Mutations in a minibinder designed against Se109

The N-terminal methionine of Se109, an Alphabaculovirus protein, begins an exposed β-strand that offers both backbone hydrogen bonds and hydrophobic side chains to a partner. The 92-residue starting binder pairs its own strand with this one, lays a helix across the adjoining sheet, and reaches a neighbouring target strand with a loop. All structures and binding effects described here are computed, and none is measured.

Target sequence: MFAFEHKLSGIFVTVYFDTQRFYFDYEDLTILIKYFGGKVCDKRKLQKLSKWKCLNLTKTLRLLRCYTKSYHVKKFIIDSICPVLINFKR

Starting binder: GAEEFKKTLEELLAELYDGSLSKEEISRLADESLEIAYASILSDSDSYVVYLPYEFKGLSDKKEAKKLKRAARRFRKAFKKYRKSVEEELKQ

A model of the two together, with the target as the first chain:
Amino acid sequence: MFAFEHKLSGIFVTVYFDTQRFYFDYEDLTILIKYFGGKVCDKRKLQKLSKWKCLNLTKTLRLLRCYTKSYHVKKFIIDSICPVLINFKR
Amino acid sequence: GAEEFKKTLEELLAELYDGSLSKEEISRLADESLEIAYASILSDSDSYVVYLPYEFKGLSDKKEAKKLKRAARRFRKAFKKYRKSVEEELKQ
């Protein structure tokens, strides 16, 4: 498993690996979104996603659309996390 | 420091693998994790990255998921403590 500490906030995003796919910790994502002032803007979609403790990348991006002000977290995932995960698989 | 972090990594790996690895195998995996952590602390990235060499079998197993989540909390806490000790060392 990986842990990514966002340097500015000190908040971790945990990523689990099952030899084929990466899964983002749901609770960690929501904590980081709220750090950037994100508020729920799609409660129905969020409830469907909140049943899962871990999300693949596609579902993670869907989670971000359920919150306002989620663009900083999206950038962190795409620019800082994904390159490390892609390089790990090589 | 590094000795305390490595000891924690070995404990976590022993618990996660549940006796299926020797002490030497666990020590080598803990060293891999420590090397990645140290390199990350020295990097100019906007995140710190650390890897614990354990792959889970499936998210549908509630016991595995709880065990993994508990281990993740301990892992992150230990890394943060180690990172701060390294950063303090580098200031001197």
């Amino acid at each position: 498993m990986f842990a990514f500490e966002h340097k500015l906030s000190g908040i971790f995003v945990t990523v689990y690996f099952d030899t084929q796919r990466f899964y983002f910790d749901y609770e960690d994502l929501t904590i980081l979104i709220k750090y950037f002032g994100g508020k729920v803007c799609d409660k129905r979609k969020l409830q469907k996603l909140s049943k899962w403790k871990c999300l693949n990348l596609t579902k993670t991006l869907r989670l971000l659309r359920c919150y306002t002000k989620s663009y900083h977290v999206k950038k962190f995932i795409i620019d800082s996390i994904c390159p490390v995960l892609i390089n790990f698989k090589r | 420091g590094a000795e305390e972090f490595k000891k924690t990594l070995e404990e976590l790996l022993a618990e996660l693998y549940d006796g299926s690895l020797s002490k030497e195998e666990i020590s080598r995996l803990a060293d891999e994790s420590l090397e990645i952590a140290y390199a990350s602390i020295l990097s100019d990235s906007d995140s710190y990255v650390v890897y614990l060499p354990y792959e889970f079998k499936g998210l549908s197993d509630k016991k595995e998921a709880k065990k993994l989540k508990r281990a993740a909390r301990r892992f992150r806490k230990a890394f943060k403590k180690y990172r701060k000790s390294v950063e303090e060392e580098l200031k001197q």

Each round mutates the best design so far, called the reference, and is compared with it. Residues belong to the binder unless assigned to the target.

Round 1 makes Leu68→Trp/Arg76→Tyr in the interface helix. Leu68 packs against target Met1 and Tyr16, while Arg76 rests on target Ala3 and Phe12, hydrogen-bonds to Thr14 and forms a salt bridge with Asp28. Following these mutations, the predicted complex is much less stable. Tyr76 keeps the packing and hydrogen bond but loses the salt bridge, and Trp68 leaves target Met1. Lost charge pairing and excess bulk are both plausible causes.

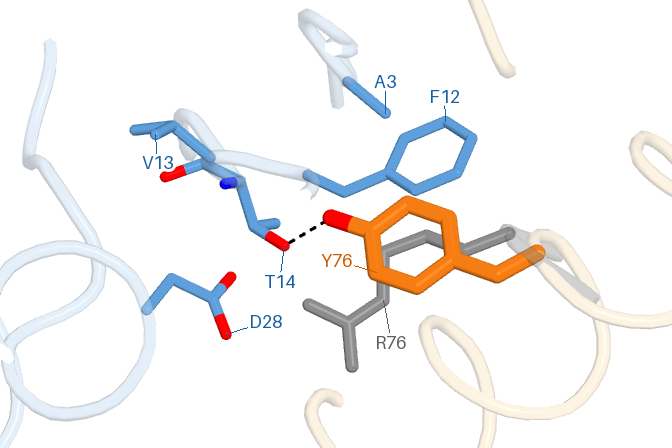
Arg76→Tyr near target Ala3, Phe12, Thr14 and Asp28, with the old side chain gray, the new one orange and target residues blue. Each close-up shows one of several predicted models, with close polar atoms joined by dashes; the description keeps to bonds found in a majority of the models.

Round 2 makes Val50→Glu/Tyr51→Phe in the binder strand. Val50 pairs through its backbone with target Ala3, and Tyr51 lies against target Met1, Phe2 and Phe88. For this variant, predicted affinity falls sharply. The backbone pairing survives, although Phe51 loses target Met1. Glutamate, charged and less suited to strands than valine, may be responsible, but the mutations are not separated.

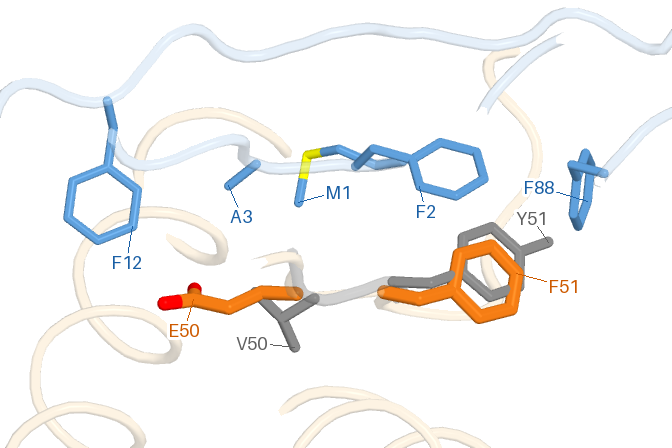
Val50→Glu/Tyr51→Phe near target Met1, Phe2, Ala3 and Phe88.

Round 3 makes Leu68→Gly, removing the side chain that meets target Met1 and Tyr16. Checked in silico, this looks like an improvement, and it becomes the reference. Gly68 hardly reaches either residue, but Glu55 gains hydrogen bonds to target Gln20 and Asp46 settles against target Phe76. The vacated space may let the nearby loop seat differently, consistent with the poor result for the tryptophan variant.

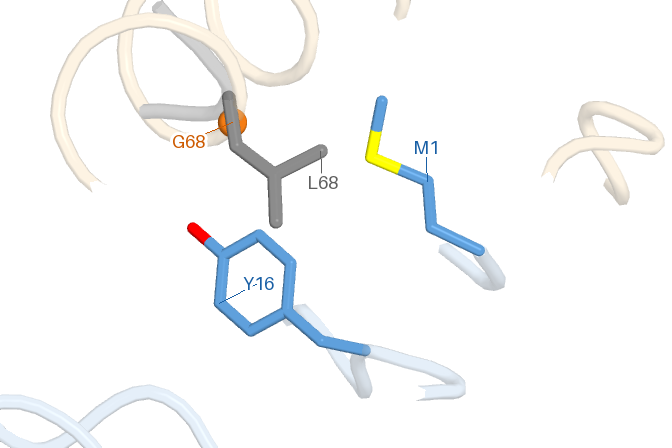
Leu68→Gly beside target Met1 and Tyr16.

Round 4 makes Glu55→Met/Lys80→Phe. In the loop, Glu55 touches target Phe17 and hydrogen-bonds to Gln20; in the helix, Lys80 lies on target Phe12 and bonds to the Gly10 backbone. The prediction is a much worse binder. Met55 packs along target Phe17, Asp18 and Thr19 without the hydrogen bonds, and Phe80 finds no lasting contact. Hydrophobic side chains appear to suit at least one of these positions poorly.

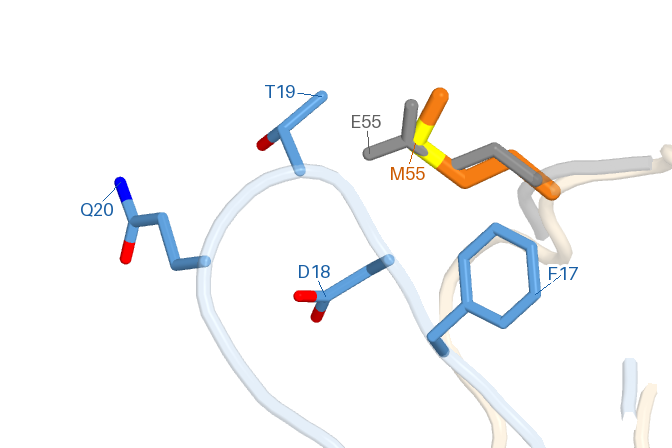
Glu55→Met near target Phe17, Asp18, Thr19 and Gln20.

Round 5 makes Ala71→Ile/Arg76→Lys in the helix. Ala71 only grazes target Met1, and Arg76 contacts target Ala3, Phe12, Thr14 and Asp28. Following these mutations, the modelled complex is more stable, and both are carried forward. Ile71 now packs against target Met1, as does Phe75, while Lys76 preserves the arginine's contacts, salt bridge included. Better burial of the methionine is a likely contribution, although neither mutation is tested alone.

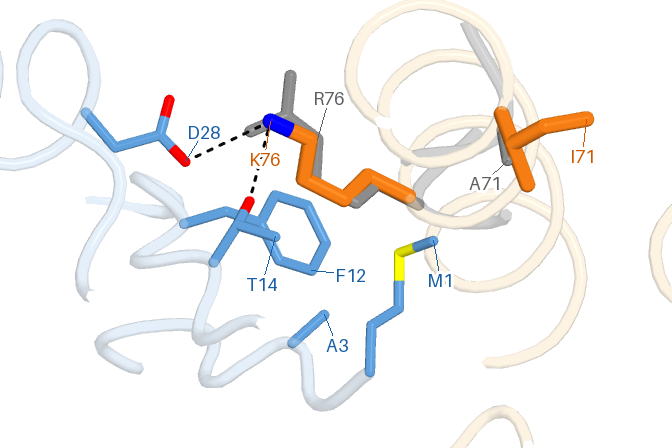
Ala71→Ile/Arg76→Lys with target Met1, Ala3, Phe12, Thr14 and Asp28.

Round 6 makes Tyr51→Arg/Lys69→Met. Tyr51 covers target Met1, Phe2 and Phe88, and Lys69, in the helix, forms salt bridges with target Asp25 and Glu27. Predicted affinity stays level, so the reference stands. Arg51 still lies on the phenylalanines, presumably through its aliphatic stem, and Met69 trades the salt bridges for packing on target Lys53. Those bridges may be too exposed to contribute much.

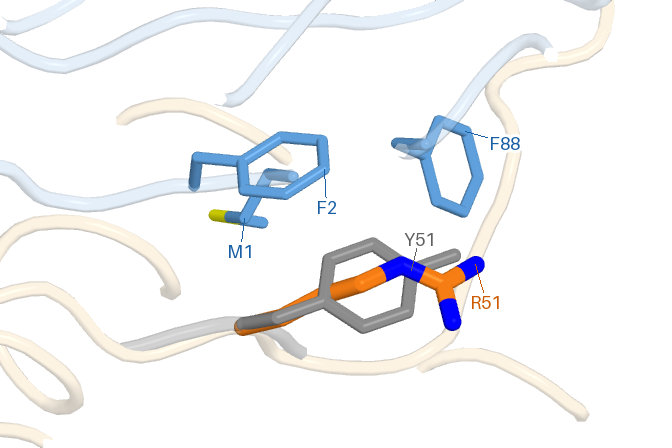
Tyr51→Arg beside target Met1, Phe2 and Phe88.

Round 7 makes Tyr48→Arg/Leu59→Pro. In the strand, Tyr48 pairs with the backbone of target Glu5 and packs on Glu5 and Lys7; in the loop, Leu59 touches target Tyr16 and Asp18, with a backbone hydrogen bond to the latter. In silico, the pair looks like a step down. Arg48 adds a salt bridge to target Glu5, but Pro59 shifts to target Tyr23 and Glu55 releases target Gln20. Proline lacks an amide hydrogen and restricts the backbone, which may displace the loop.

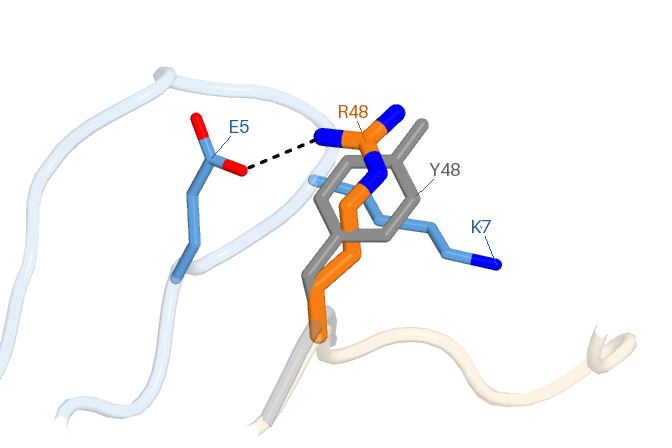
Tyr48→Arg beside target Glu5 and Lys7.

Round 8 makes Tyr48→Asn/Lys76→Leu. Tyr48 lies along target Glu5 and Lys7, and Lys76 reaches over target Ala3 and Phe12 to Thr14 and Asp28. The computed result is a far weaker binder. Asn48 hydrogen-bonds to target Glu5 but no longer packs on it, and Leu76 keeps only nonpolar contacts. As in round 1, losing the positive charge at position 76 accompanies a large drop, though the second mutation may contribute.

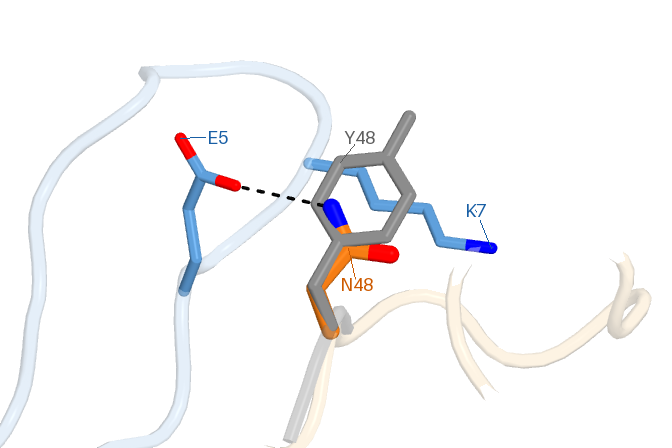
Tyr48→Asn beside target Glu5 and Lys7.

Round 9 makes Phe56→Ile in the loop. Phe56 packs against target Met1, Tyr16 and Asp18, and its backbone bonds to target Phe17 and Thr19. Following this mutation, the predicted complex is far less stable. Ile56 loses the contacts with target Asp18 and Thr19, and Ile71 comes away from target Met1. A shorter, β-branched side chain probably cannot fill the space that the flat ring occupies.

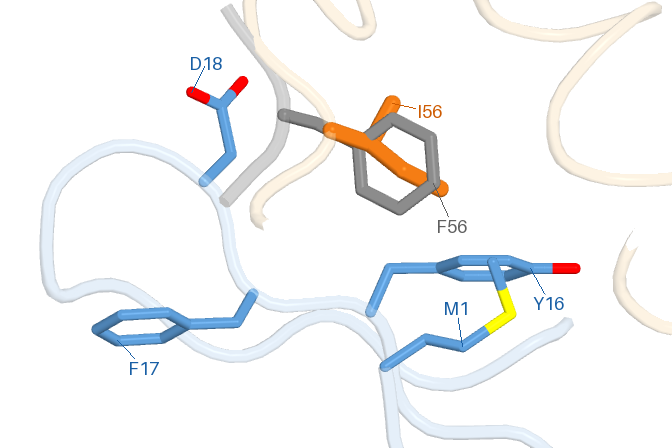
Phe56→Ile among target Met1, Tyr16, Phe17 and Asp18.

Round 10 makes Tyr51→Arg/Glu55→Gln/Lys69→Met, combining the round 6 pair with a change to the glutamate that bonds to target Gln20. Expected affinity is essentially unchanged, and the reference is kept. Arg51 and Met69 behave as before, while Gln55 retains only its packing on target Phe17. The hydrogen bonds to target Gln20 therefore seem dispensable here.

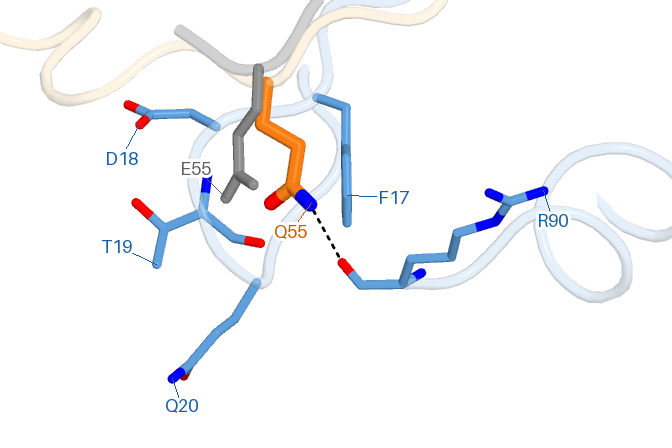
Glu55→Gln near target Phe17, Asp18, Thr19 and Gln20.

Round 11 makes Tyr48→Arg alone, replacing the ring that lies on target Glu5 and Lys7. Checked in silico, it looks neutral and is not adopted. Arg48 forms the salt bridge with target Glu5 but also approaches the like-charged Lys7, and the effects may cancel. This points to Pro59 as the main liability in round 7.

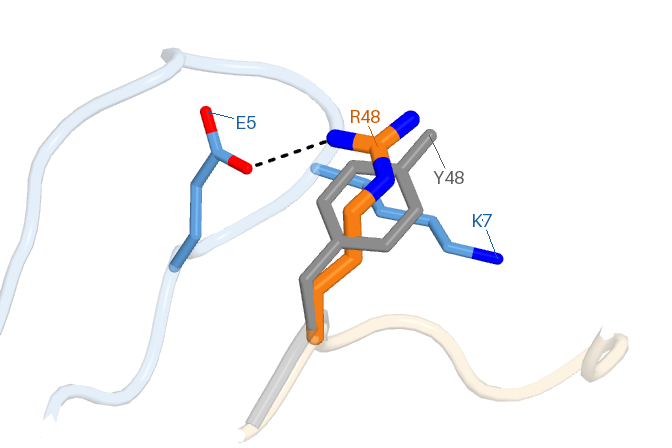
Tyr48→Arg with target Glu5 and Lys7.

Round 12 makes Ser47→Ala at the start of the strand, where the serine rests on target Phe76. The prediction is no appreciable change in binding, and the reference stays. Ala47 makes the same contact, suggesting that the hydroxyl adds little.

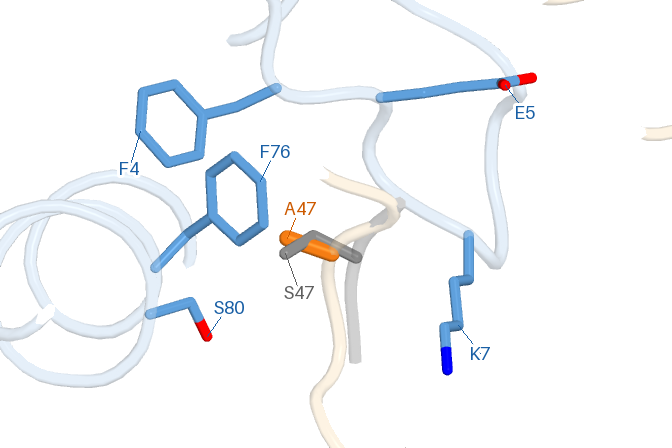
Ser47→Ala near target Phe4, Phe76 and Ser80.

Round 13 makes Ser47→Ala/Tyr48→Arg/Phe75→Leu. Ser47 touches target Phe76, Tyr48 touches target Glu5 and Lys7, and Phe75, in the helix, packs against target Met1 and Ala3. Following these mutations, the computed complex is more stable, and all three enter the reference. Arg48 pairs with target Glu5, Leu75 largely withdraws from the target, and Val49 gains target Phe2. Since the first two mutations are individually neutral, the gain may come from Leu75 or from the combination; the contacts do not settle this.

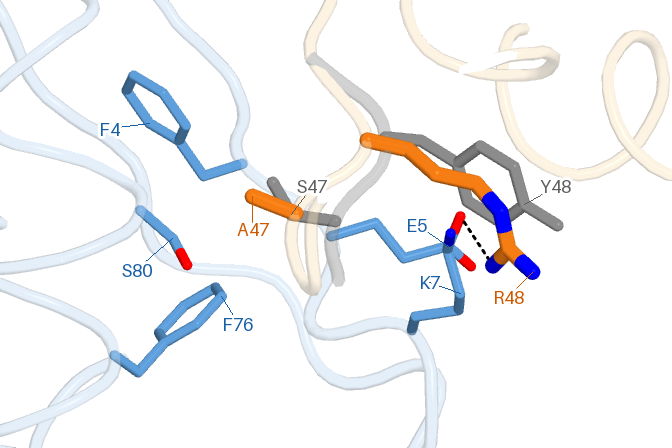
Ser47→Ala/Tyr48→Arg near target Glu5, Lys7 and Phe76.

Round 14 makes Asp44→Pro/Lys69→Met. Asp44, in the loop before the strand, only brushes target Lys7, and Lys69 pairs with target Asp25 and Glu27. Predicted affinity holds level, and neither mutation is kept. Pro44 remains peripheral and Met69 moves to target Lys53, again suggesting that the lysine's salt bridges are replaceable.

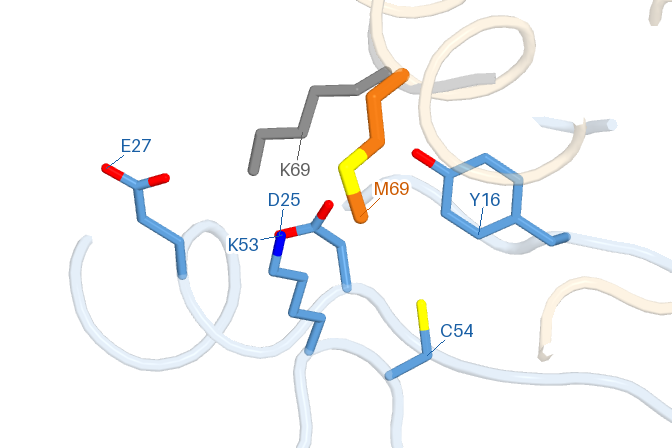
Lys69→Met near target Asp25, Glu27 and Lys53.

Round 15 makes Phe56→Ile/Leu59→Pro/Lys69→Met. Phe56 and Leu59 hold the loop against target Tyr16 and Asp18, and Lys69 meets target Asp25 and Glu27. In silico, the variant looks like a poorer binder. Neither loop position retains target Asp18, Pro59 turns to target Tyr23, and Met69 lies on target Lys53. Because Met69 is tolerated in other rounds, the loop mutations are the likelier cause.

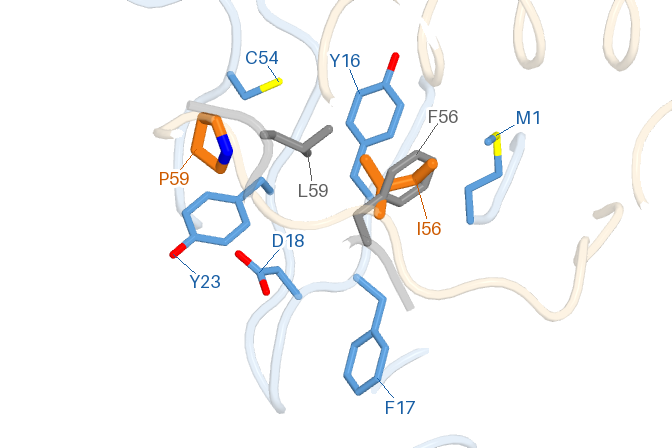
Phe56→Ile/Leu59→Pro near target Met1, Tyr16, Asp18 and Tyr23.

Round 16 makes Phe56→Ile alone in the current reference, where the ring still meets target Met1, Tyr16 and Asp18. The model gives a worse binder, by less than in round 9. Ile56 again loses the packing on target Asp18 and the backbone bond to target Thr19, supporting a role for the ring in positioning the loop.

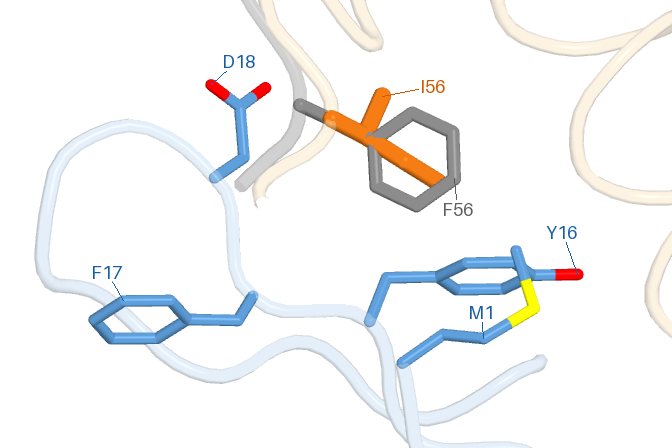
Phe56→Ile with target Met1, Tyr16, Phe17 and Asp18.

Round 17 makes Glu55→Gln alone, at the residue that touches target Phe17 and bonds to Gln20. Following this mutation, the predicted complex is about equally stable, and the reference is retained. Gln55 keeps these contacts and adds a hydrogen bond to the target Thr19 backbone, so the negative charge appears unnecessary.

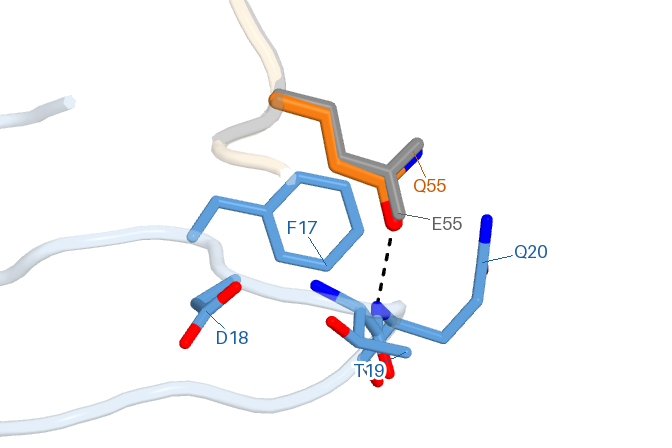
Glu55→Gln beside target Phe17, Thr19 and Gln20.

The best design is that of round 13, carrying Ser47→Ala/Tyr48→Arg/Leu68→Gly/Ala71→Ile/Phe75→Leu/Arg76→Lys. It is predicted to bind far better than the starting design, and its interface is modelled with confidence.

Final binder: GAEEFKKTLEELLAELYDGSLSKEEISRLADESLEIAYASILSDSDARVVYLPYEFKGLSDKKEAKKGKRIARRLKKAFKKYRKSVEEELKQ

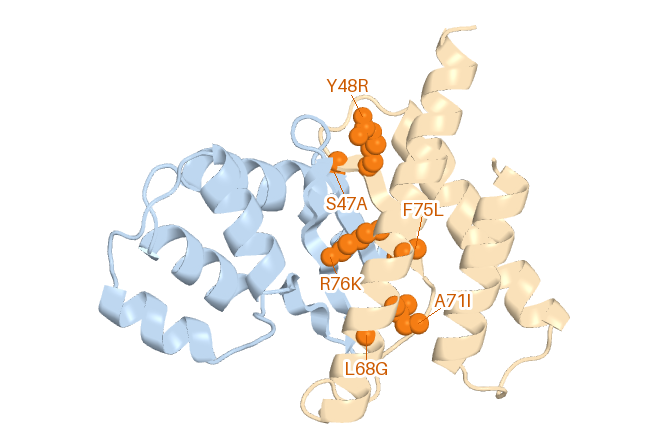
The final complex, with the target pale blue, the binder pale orange and side chains that differ from the start as orange spheres.

The predictions favor a binder whose positions 48, 50 and 52 pair with the backbone of target Glu5, Ala3 and Met1, with Val49 and a large side chain at 51 covering target Phe2, Phe4 and Phe88. They favor phenylalanine at 56 and leucine at 59 against target Tyr16 and Asp18, beside glutamate or glutamine at 55. In the helix, they favor glycine at 68 and a long, positive side chain at 76 that crosses target Phe12 to reach Thr14 and Asp28. Isoleucine at 71, on target Met1, and leucine at 75 are supported only in combinations, while positions 44, 47 and 69 tolerate the changes tried.

The clearest substitution to avoid is isoleucine at 56, followed by proline at 59. On evidence from paired mutations only, the predictions also disfavor an uncharged residue at 76, tryptophan at 68, glutamate at 50, asparagine at 48, and hydrophobic replacements at 55 and 80.